The site on 50S ribosomal protein L38E from Thermoproteota poses a problem of mixed chemistry. Its largely helical surface sets hydrocarbon and aromatic side chains among glutamates, lysines and a glutamine. A binder must cover the oily parts while finding partners for the polar groups it takes away from water.

The target sequence: MPKEVKTVEEFLEAAKRASECRVKKSYVYVKTENGVEKRPILKVKARTRRYLYTLKFEDYEKGLEFAKQLKDMVAKGEVCGGNLVVLDKDVEQQLS

The starting nanobody: EVQLVESGGGLVQAGGSLRLSCVASGISVRDSLLAWYRQPPGNERDWVATILGSIEEYADSVKGRFTVSRDNAKNTLYLQMNSLEPEDTATYYCWDFRNRIWGQGTLVTVSS

The two are predicted to dock like this:
Amino acid sequence: MPKEVKTVEEFLEAAKRASECRVKKSYVYVKTENGVEKRPILKVKARTRRYLYTLKFEDYEKGLEFAKQLKDMVAKGEVCGGNLVVLDKDVEQQLS
Amino acid sequence: EVQLVESGGGLVQAGGSLRLSCVASGISVRDSLLAWYRQPPGNERDWVATILGSIEEYADSVKGRFTVSRDNAKNTLYLQMNSLEPEDTATYYCWDFRNRIWGQGTLVTVSS
């Protein structure tokens, strides 16, 4: 069952209980004076039994900043059951 | 070893301002996931603000009044508290999520 959280702190509390976390690039469409433009965003997700907790970063670069910290936490077994899936190859390269 | 040391607490009248400091050693505040929490007398510890790089997040009760910041050269985290209210009375702690380290806390008392 999907569930949106609004802050890094809320997300990390869910991630402590999660079996897996995911990082996914997505897009939003923004009206500008020149029409509708496609803008990248980053989503991080924490899979628990009942909920897929999702934190959305409308500022993509801030999302990458957080995702780098999340990757390190996962690698050390601190959150997400030690399991991280990065769903986009370009995002995976940016996190290396 | 990682150590966080808070300072700057004290007695202030309602409507006043105060800046708290958290001096870090053993970590870099530039790259760390750090937070401010507070514990009102007789109550549980409540989240106040979080900083990671350019990310700043605030509890609803403090938005617009409190600002988290850091000085990388001094390896120090700050909490600027404006328009203080008696409900802001608490012991304030800084927290390093990755290392699971609390500071010793600094007491803020807001009188009416």
């Amino acid at each position: 069952m999907p569930k949106e959280v609004k802050t890094v702190e809320e997300f990390l509390e869910a991630a402590k209980r999660a079996s897996e976390c995911r990082v996914k690039k997505s897009y939003v469409y923004v009206k500008t004076e020149n029409g509708v433009e496609k803008r990248p965003i980053l989503k991080v997700k924490a899979r628990t039994r009942r909920y897929l907790y999702t934190l959305k970063f409308e500022d993509y670069e801030k999302g990458l900043e957080f995702a780098k910290q999340l990757k390190d936490m996962v690698a050390k077994g601190e959150v997400c059951g030690g399991n991280l899936v990065v769903l986009d190859k370009d995002v995976e390269q940016q996190l290396s | 070893e990682v150590q966080l040391v808070e300072s700057g607490g004290g007695l202030v009248q309602a409507g006043g301002s105060l800046r708290l400091s958290c001096v870090a050693s053993g970590i870099s505040v530039r790259d760390s996931l750090l937070a401010w929490y507070r514990q009102p007398p007789g109550n549980e510890r409540d989240w106040v603000a979080t900083i990671l790089g350019s990310i700043e997040e605030y509890a609803d009760s403090v938005k617009g009044r409190f600002t988290v910041s850091r000085d990388n050269a001094k390896n120090t985290l700050y909490l600027q508290m404006n328009s203080l209210e008696p409900e802001d009375t608490a012991t304030y702690y800084c927290w390093d999520f990755r290392n699971r380290i609390w500071g010793q806390g600094t007491l803020v008392t807001v009188s009416s």

All structures and binding outcomes here come from computer prediction, and none has been measured in an experiment. Residues are numbered sequentially along each chain, without an antibody numbering scheme.

At the outset, the nanobody's CDR2 lies against the target's Val8, Lys62 and Phe66, and its CDR3 against Leu12 and Met73. CDR1 reaches the target's Gln69, while framework residues Tyr37 and Trp47 meet its Glu9. Each variant swaps binder residues in the parent, the best design so far, and is judged against it.

Swapping serine 54 and isoleucine 55, both in CDR2, to tryptophan gives a far poorer predicted binder. In the parent, Ser54 hydrogen-bonds to the target's Glu65, and Ile55 rests against its Lys62 and Phe66. The variant cannot be placed reliably, perhaps because two indole rings demand too much room.

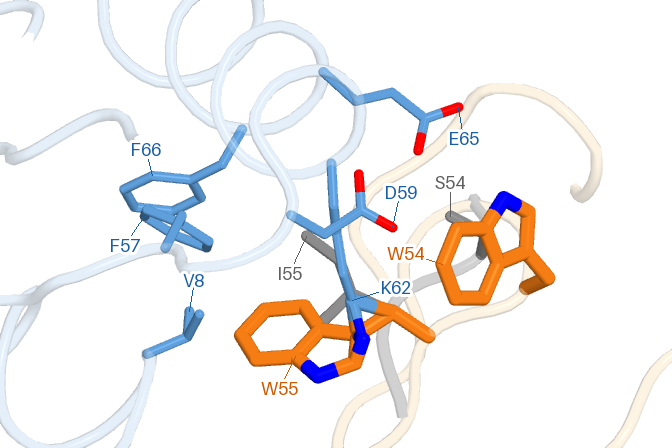
Serine 54 and isoleucine 55 to tryptophan near the target's Lys62, Glu65 and Phe66, with old side chains gray, new ones orange and target residues blue. These views use one predicted model apiece and draw its polar contacts as dashes; the text goes by what most predictions agree on, which may be fewer bonds.

Aspartate 31 to glutamate in CDR1, with serine 54 to aspartate, is predicted to destabilize the complex severely. No dependable structure emerges. Asp31 bonds to the target's Gln69 through backbone, which glutamate could also do, so the likelier culprit is the new negative charge beside the target's Glu65.

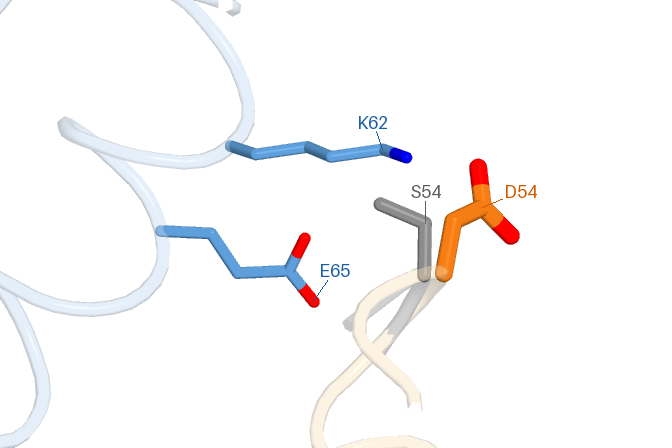
Serine 54 to aspartate beside the target's Lys62 and Glu65.

A variant with serine 32 to glycine, leucine 52 to isoleucine and arginine 98 to tyrosine is a poorer predicted binder. Position 32 still makes no lasting contact, and Ile52 keeps leucine's partners. In CDR3, Tyr98 retains a hydrogen bond to the target's Gln69 but gives up arginine's salt bridge to Glu78. That loss may matter, though the swaps cannot be separated.

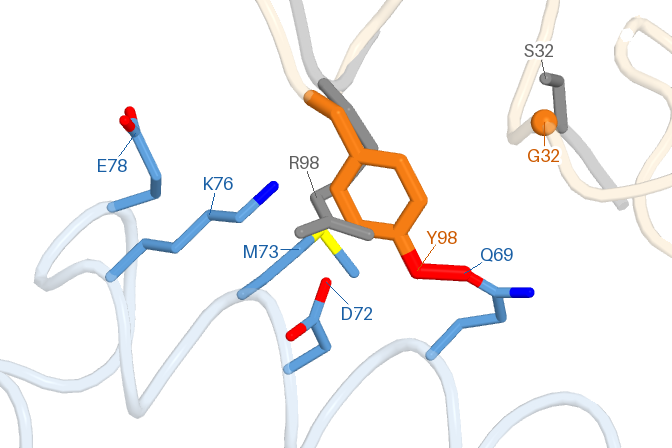
Arginine 98 to tyrosine and serine 32 to glycine, with the target's Gln69, Met73 and Glu78.

Phenylalanine 97 to tyrosine, with arginine 98 to serine, is predicted to stabilize the complex. Tyr97 stays against the target's Leu12 and adds a hydrogen bond to Glu9. Ser98 keeps the bond to the target's Gln69 and trades a like-charge encounter with Lys76 for a backbone hydrogen bond. The salt bridge is therefore dispensable here, plausibly offset by the new bonds and reduced repulsion. Both swaps enter the parent.

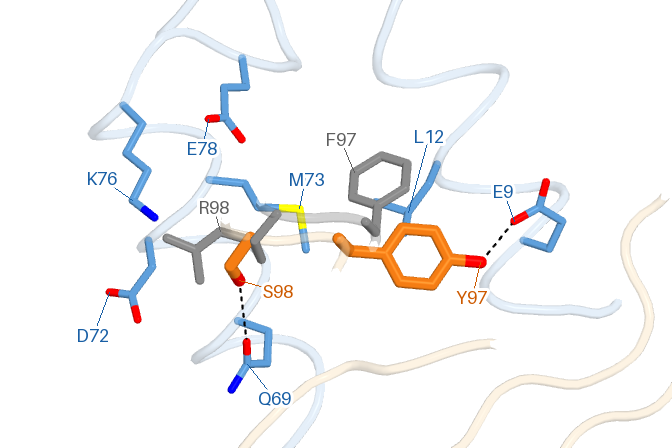
Phenylalanine 97 to tyrosine and arginine 98 to serine, with the target's Glu9, Leu12, Gln69 and Lys76.

With glutamate 57 to methionine in CDR2, the nanobody is a much poorer predicted binder. Glu57 lies along the target's Thr7 and Val8 and hydrogen-bonds to the Val8 backbone. Methionine has similar reach but no comparable polar tip, which probably explains why no convincing arrangement is found.

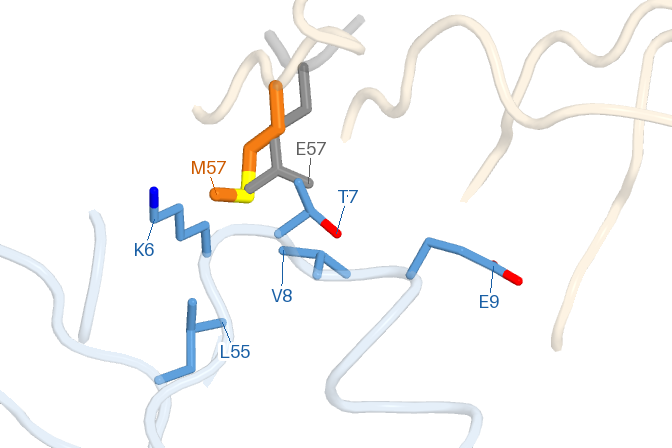
Glutamate 57 to methionine near the target's Thr7, Val8 and Glu9.

Glutamate 57 to glutamine yields a better predicted binder. The contacts are unchanged, including the bond to the target's Val8 backbone, so they do not explain the gain. A neutral amide may be cheaper to pull out of water, or more comfortable near the target's Glu9. Gln57 is carried forward.

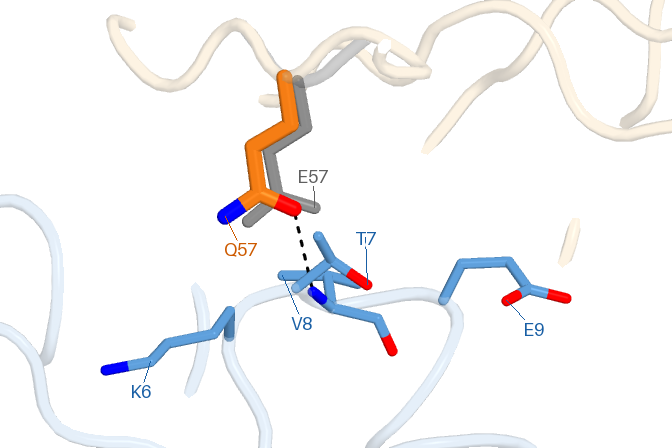
Glutamate 57 to glutamine beside the target's Thr7, Val8 and Glu9.

Together, serine 54 to arginine, tyrosine 97 to arginine and serine 98 to tryptophan are predicted to destabilize the complex greatly. Arg97 forms a salt bridge with the target's Glu9 but also approaches its positive Lys16. Trp98 loses the bond to the target's Gln69, and Arg54 lies against its Lys62. Crowded positive charges and the missing bond may outweigh the new ion pair.

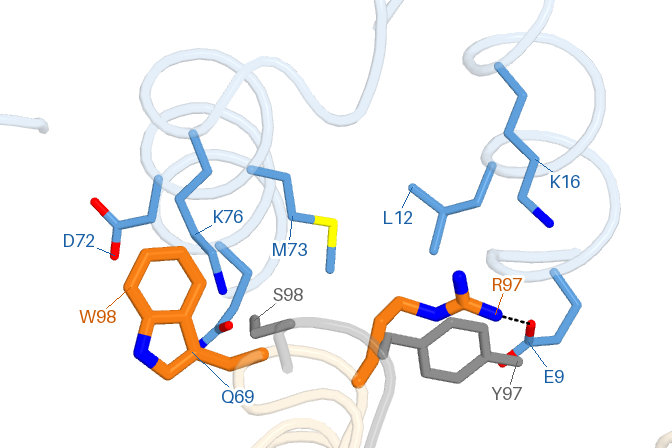
Tyrosine 97 to arginine and serine 98 to tryptophan, with the target's Glu9, Lys16, Gln69 and Lys76.

Leucine 52 to phenylalanine, in CDR2, makes a far poorer predicted binder. The ring still meets the target's Phe66 and Gln69, but the nanobody shifts. Its Asp31 and Leu33 lose the target's Gln69, and its Trp47 leaves Glu9, although other residues move in there. The larger side chain seems to fit only by displacing its neighbors.

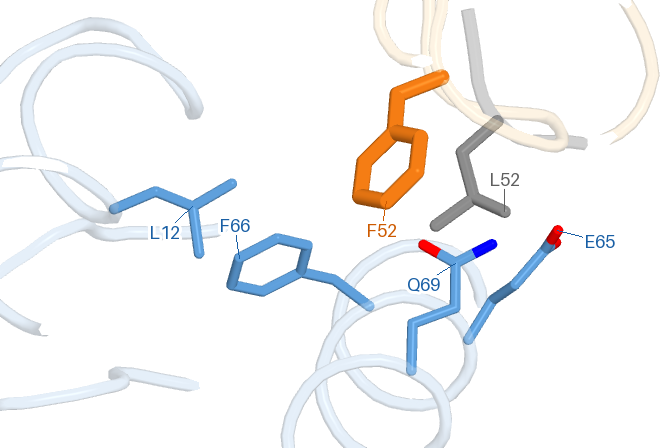
Leucine 52 to phenylalanine against the target's Glu65, Phe66 and Gln69.

Combining aspartate 31 to serine, serine 54 to asparagine and tyrosine 97 to glycine is predicted to destabilize the complex sharply. The variant's position on the target is uncertain. Glycine removes the ring that covers the target's Leu12 and Met73, a plausible cause, although the other swaps also alter hydrogen-bonding positions.

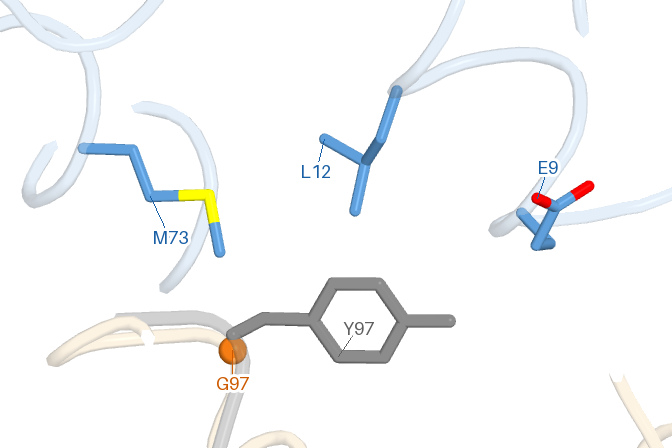
Tyrosine 97 to glycine, overlaid on the parent's pose, with the target's Glu9, Leu12 and Met73.

Leucine 33 to alanine, threonine 50 to arginine and serine 54 to arginine produce a much poorer predicted binder, with no trustworthy geometry. Alanine shortens a CDR1 side chain that touches the target's Val8 and Gln69. Arg50 brings bulk and charge where threonine just grazes the oily Val8, which may be hard to accommodate.

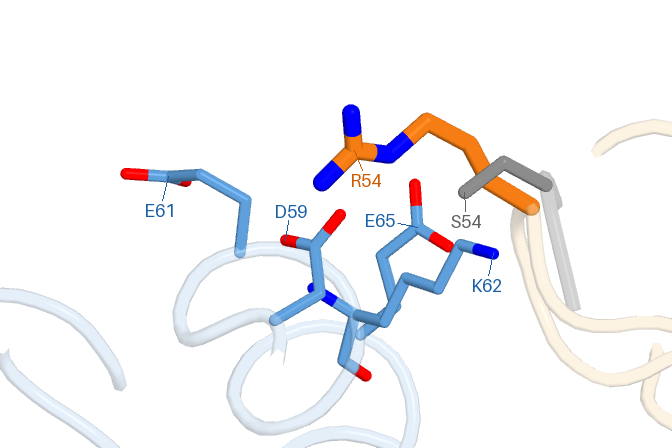
Serine 54 to arginine, overlaid on the parent's pose, near the target's Lys62 and Glu65.

Leucine 33 to proline leaves predicted binding essentially unchanged. Proline keeps contact with the target's Gln69 and exchanges Val8 for Met73. Elsewhere, the binder's Ile55 gains the target's Phe57, while its Ser98 loses the bond to Gln69. These changes appear to cancel, and the parent keeps leucine.

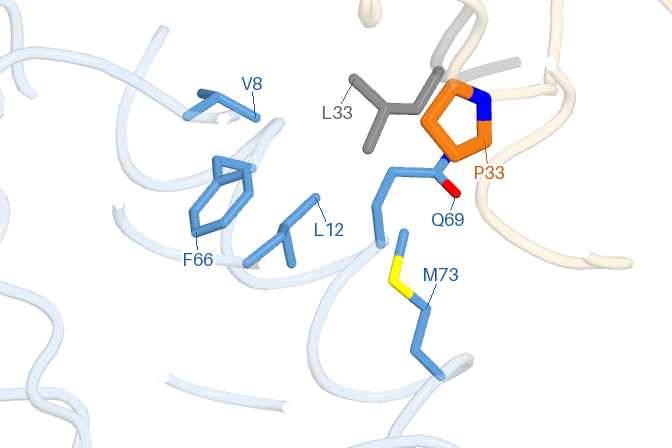
Leucine 33 to proline among the target's Val8, Gln69 and Met73.

Serine 28 to threonine, leucine 52 to valine and glutamate 56 to isoleucine are together predicted to stabilize the complex. Positions 28 and 56 make no persistent contact before or after, and Val52 narrows leucine's contacts to the target's Phe66. The binder's Thr50 replaces Leu33 against the target's Val8, its Ile55 reaches Phe57, and its Asn99 bonds to Lys76. Valine may let the surfaces settle together, but its contribution is not isolated. All three swaps are kept.

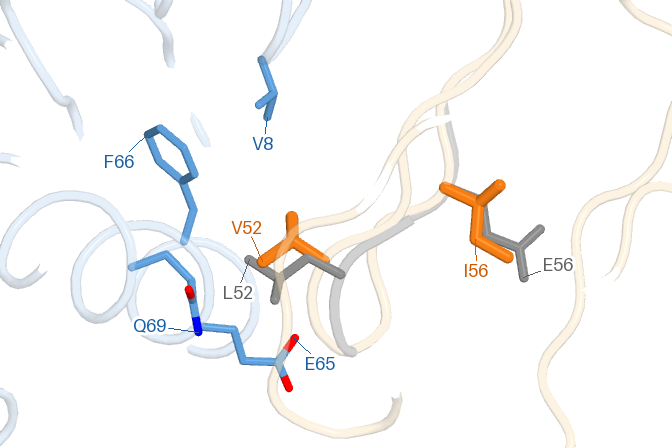
Leucine 52 to valine and glutamate 56 to isoleucine, with the target's Val8, Phe66 and Gln69.

The variant carrying serine 32 to leucine, valine 52 to tyrosine and glycine 53 to tyrosine is a poorer predicted binder. Leu32 finds no regular partner, while the rings spread over the target's Glu65, Phe66, Gln69 and Met73. The nanobody shifts and loses the same Asp31, Leu33 and Trp47 contacts as with Phe52, again suggesting that bulk here disturbs the fit.

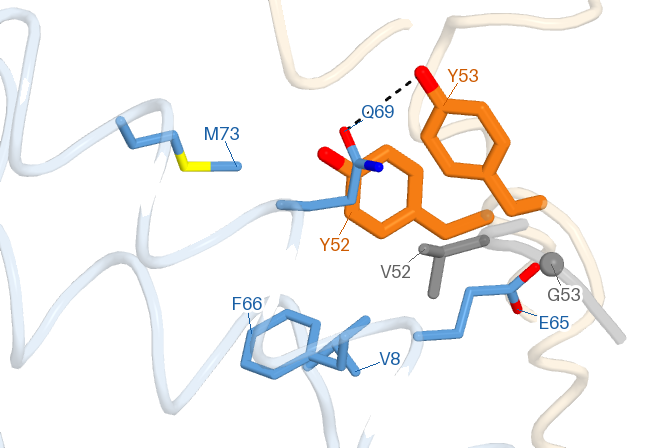
Valine 52 and glycine 53 to tyrosine, with the target's Glu65, Phe66, Gln69 and Met73.

A large predicted destabilization follows leucine 33 to arginine with asparagine 99 to tryptophan. The variant has no well-defined placement. Arginine may put charge too close to the target's nonpolar patch, and tryptophan cannot reproduce the amide with which Asn99 bonds to the target's Lys76.

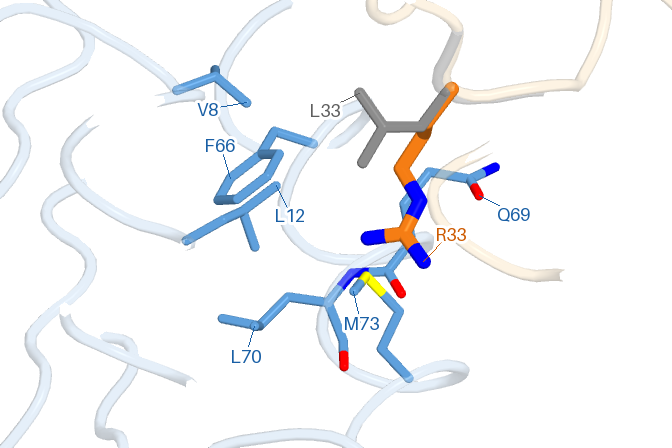
Leucine 33 to arginine, overlaid on the parent's pose, near the target's Val8, Phe66 and Gln69.

Valine 52 to arginine, with isoleucine 55 to aspartate, results in a far poorer predicted binder whose orientation is unresolved. The parent's side chains cover the target's Phe66 and Phe57, respectively. Burying charges against these rings is probably costly, even with the target's Lys62 near position 55.

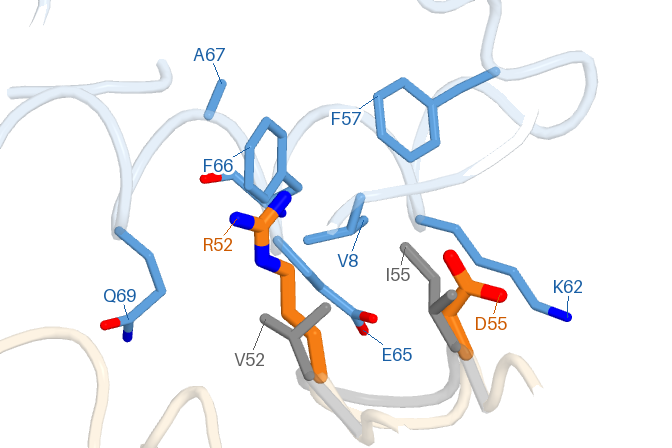
Valine 52 to arginine and isoleucine 55 to aspartate, overlaid on the parent's pose, with the target's Phe57, Lys62 and Phe66.

Glycine 53 to arginine, glutamine 57 to asparagine and arginine 100 to tyrosine are predicted to destabilize the complex heavily, and no credible structure results. Asparagine may be too short to reach the target's Val8 backbone. Crowding at position 53, or losing Arg100's contact with the target's Glu78, could equally contribute.

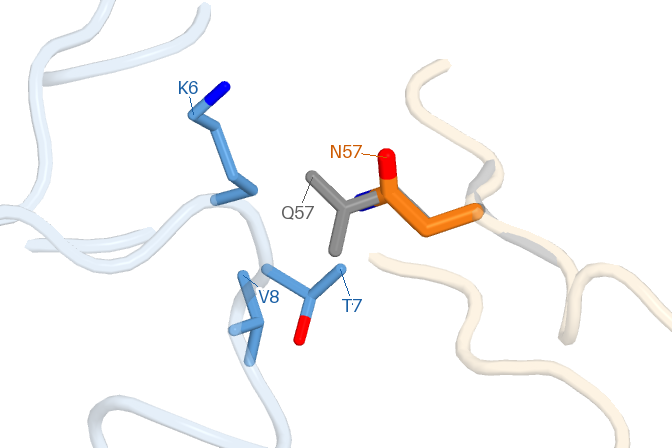
Glutamine 57 to asparagine, overlaid on the parent's pose, beside the target's Lys6, Thr7 and Val8.

The best design overall carries Thr28, Val52, Ile56, Gln57, Tyr97 and Ser98. It is a far better predicted binder than the starting nanobody, and its interface is modelled with confidence.

Its sequence: EVQLVESGGGLVQAGGSLRLSCVASGITVRDSLLAWYRQPPGNERDWVATIVGSIIQYADSVKGRFTVSRDNAKNTLYLQMNSLEPEDTATYYCWDYSNRIWGQGTLVTVSS

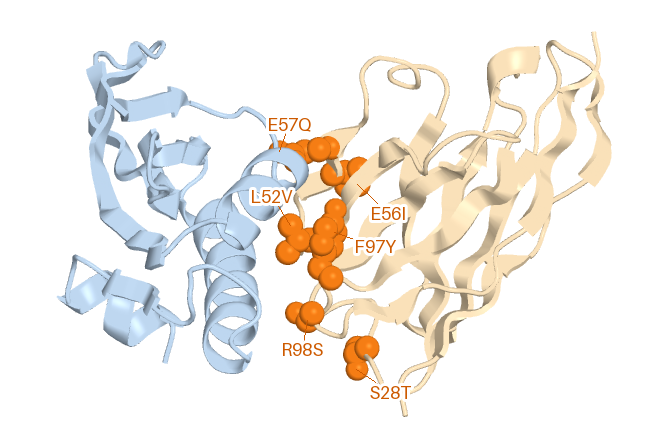
The final complex, with the target pale blue, the binder pale orange and the side chains that differ from the start as orange spheres.

The predictions favor modest nonpolar side chains over the target's aromatic rings: valine at binder position 52 for Phe66, and isoleucine at 55 for Phe57. At 97 they favor tyrosine, which covers the target's Leu12 and Met73 and bonds to Glu9, alongside the binder's Tyr37 and Trp47. Position 33 accepts leucine or proline.

Around this core, they favor neutral hydrogen-bonding groups: Gln57 for the target's Val8 backbone, Ser54 for its Glu65, Ser98 for its Gln69, and Asn99 for its Lys76. They argue against an aromatic ring at 52 and the loss of the polar tip at 57. On the weaker evidence of combined swaps, they also discourage replacing Ser54, enlarging Gly53, and driving charges into the nonpolar patch.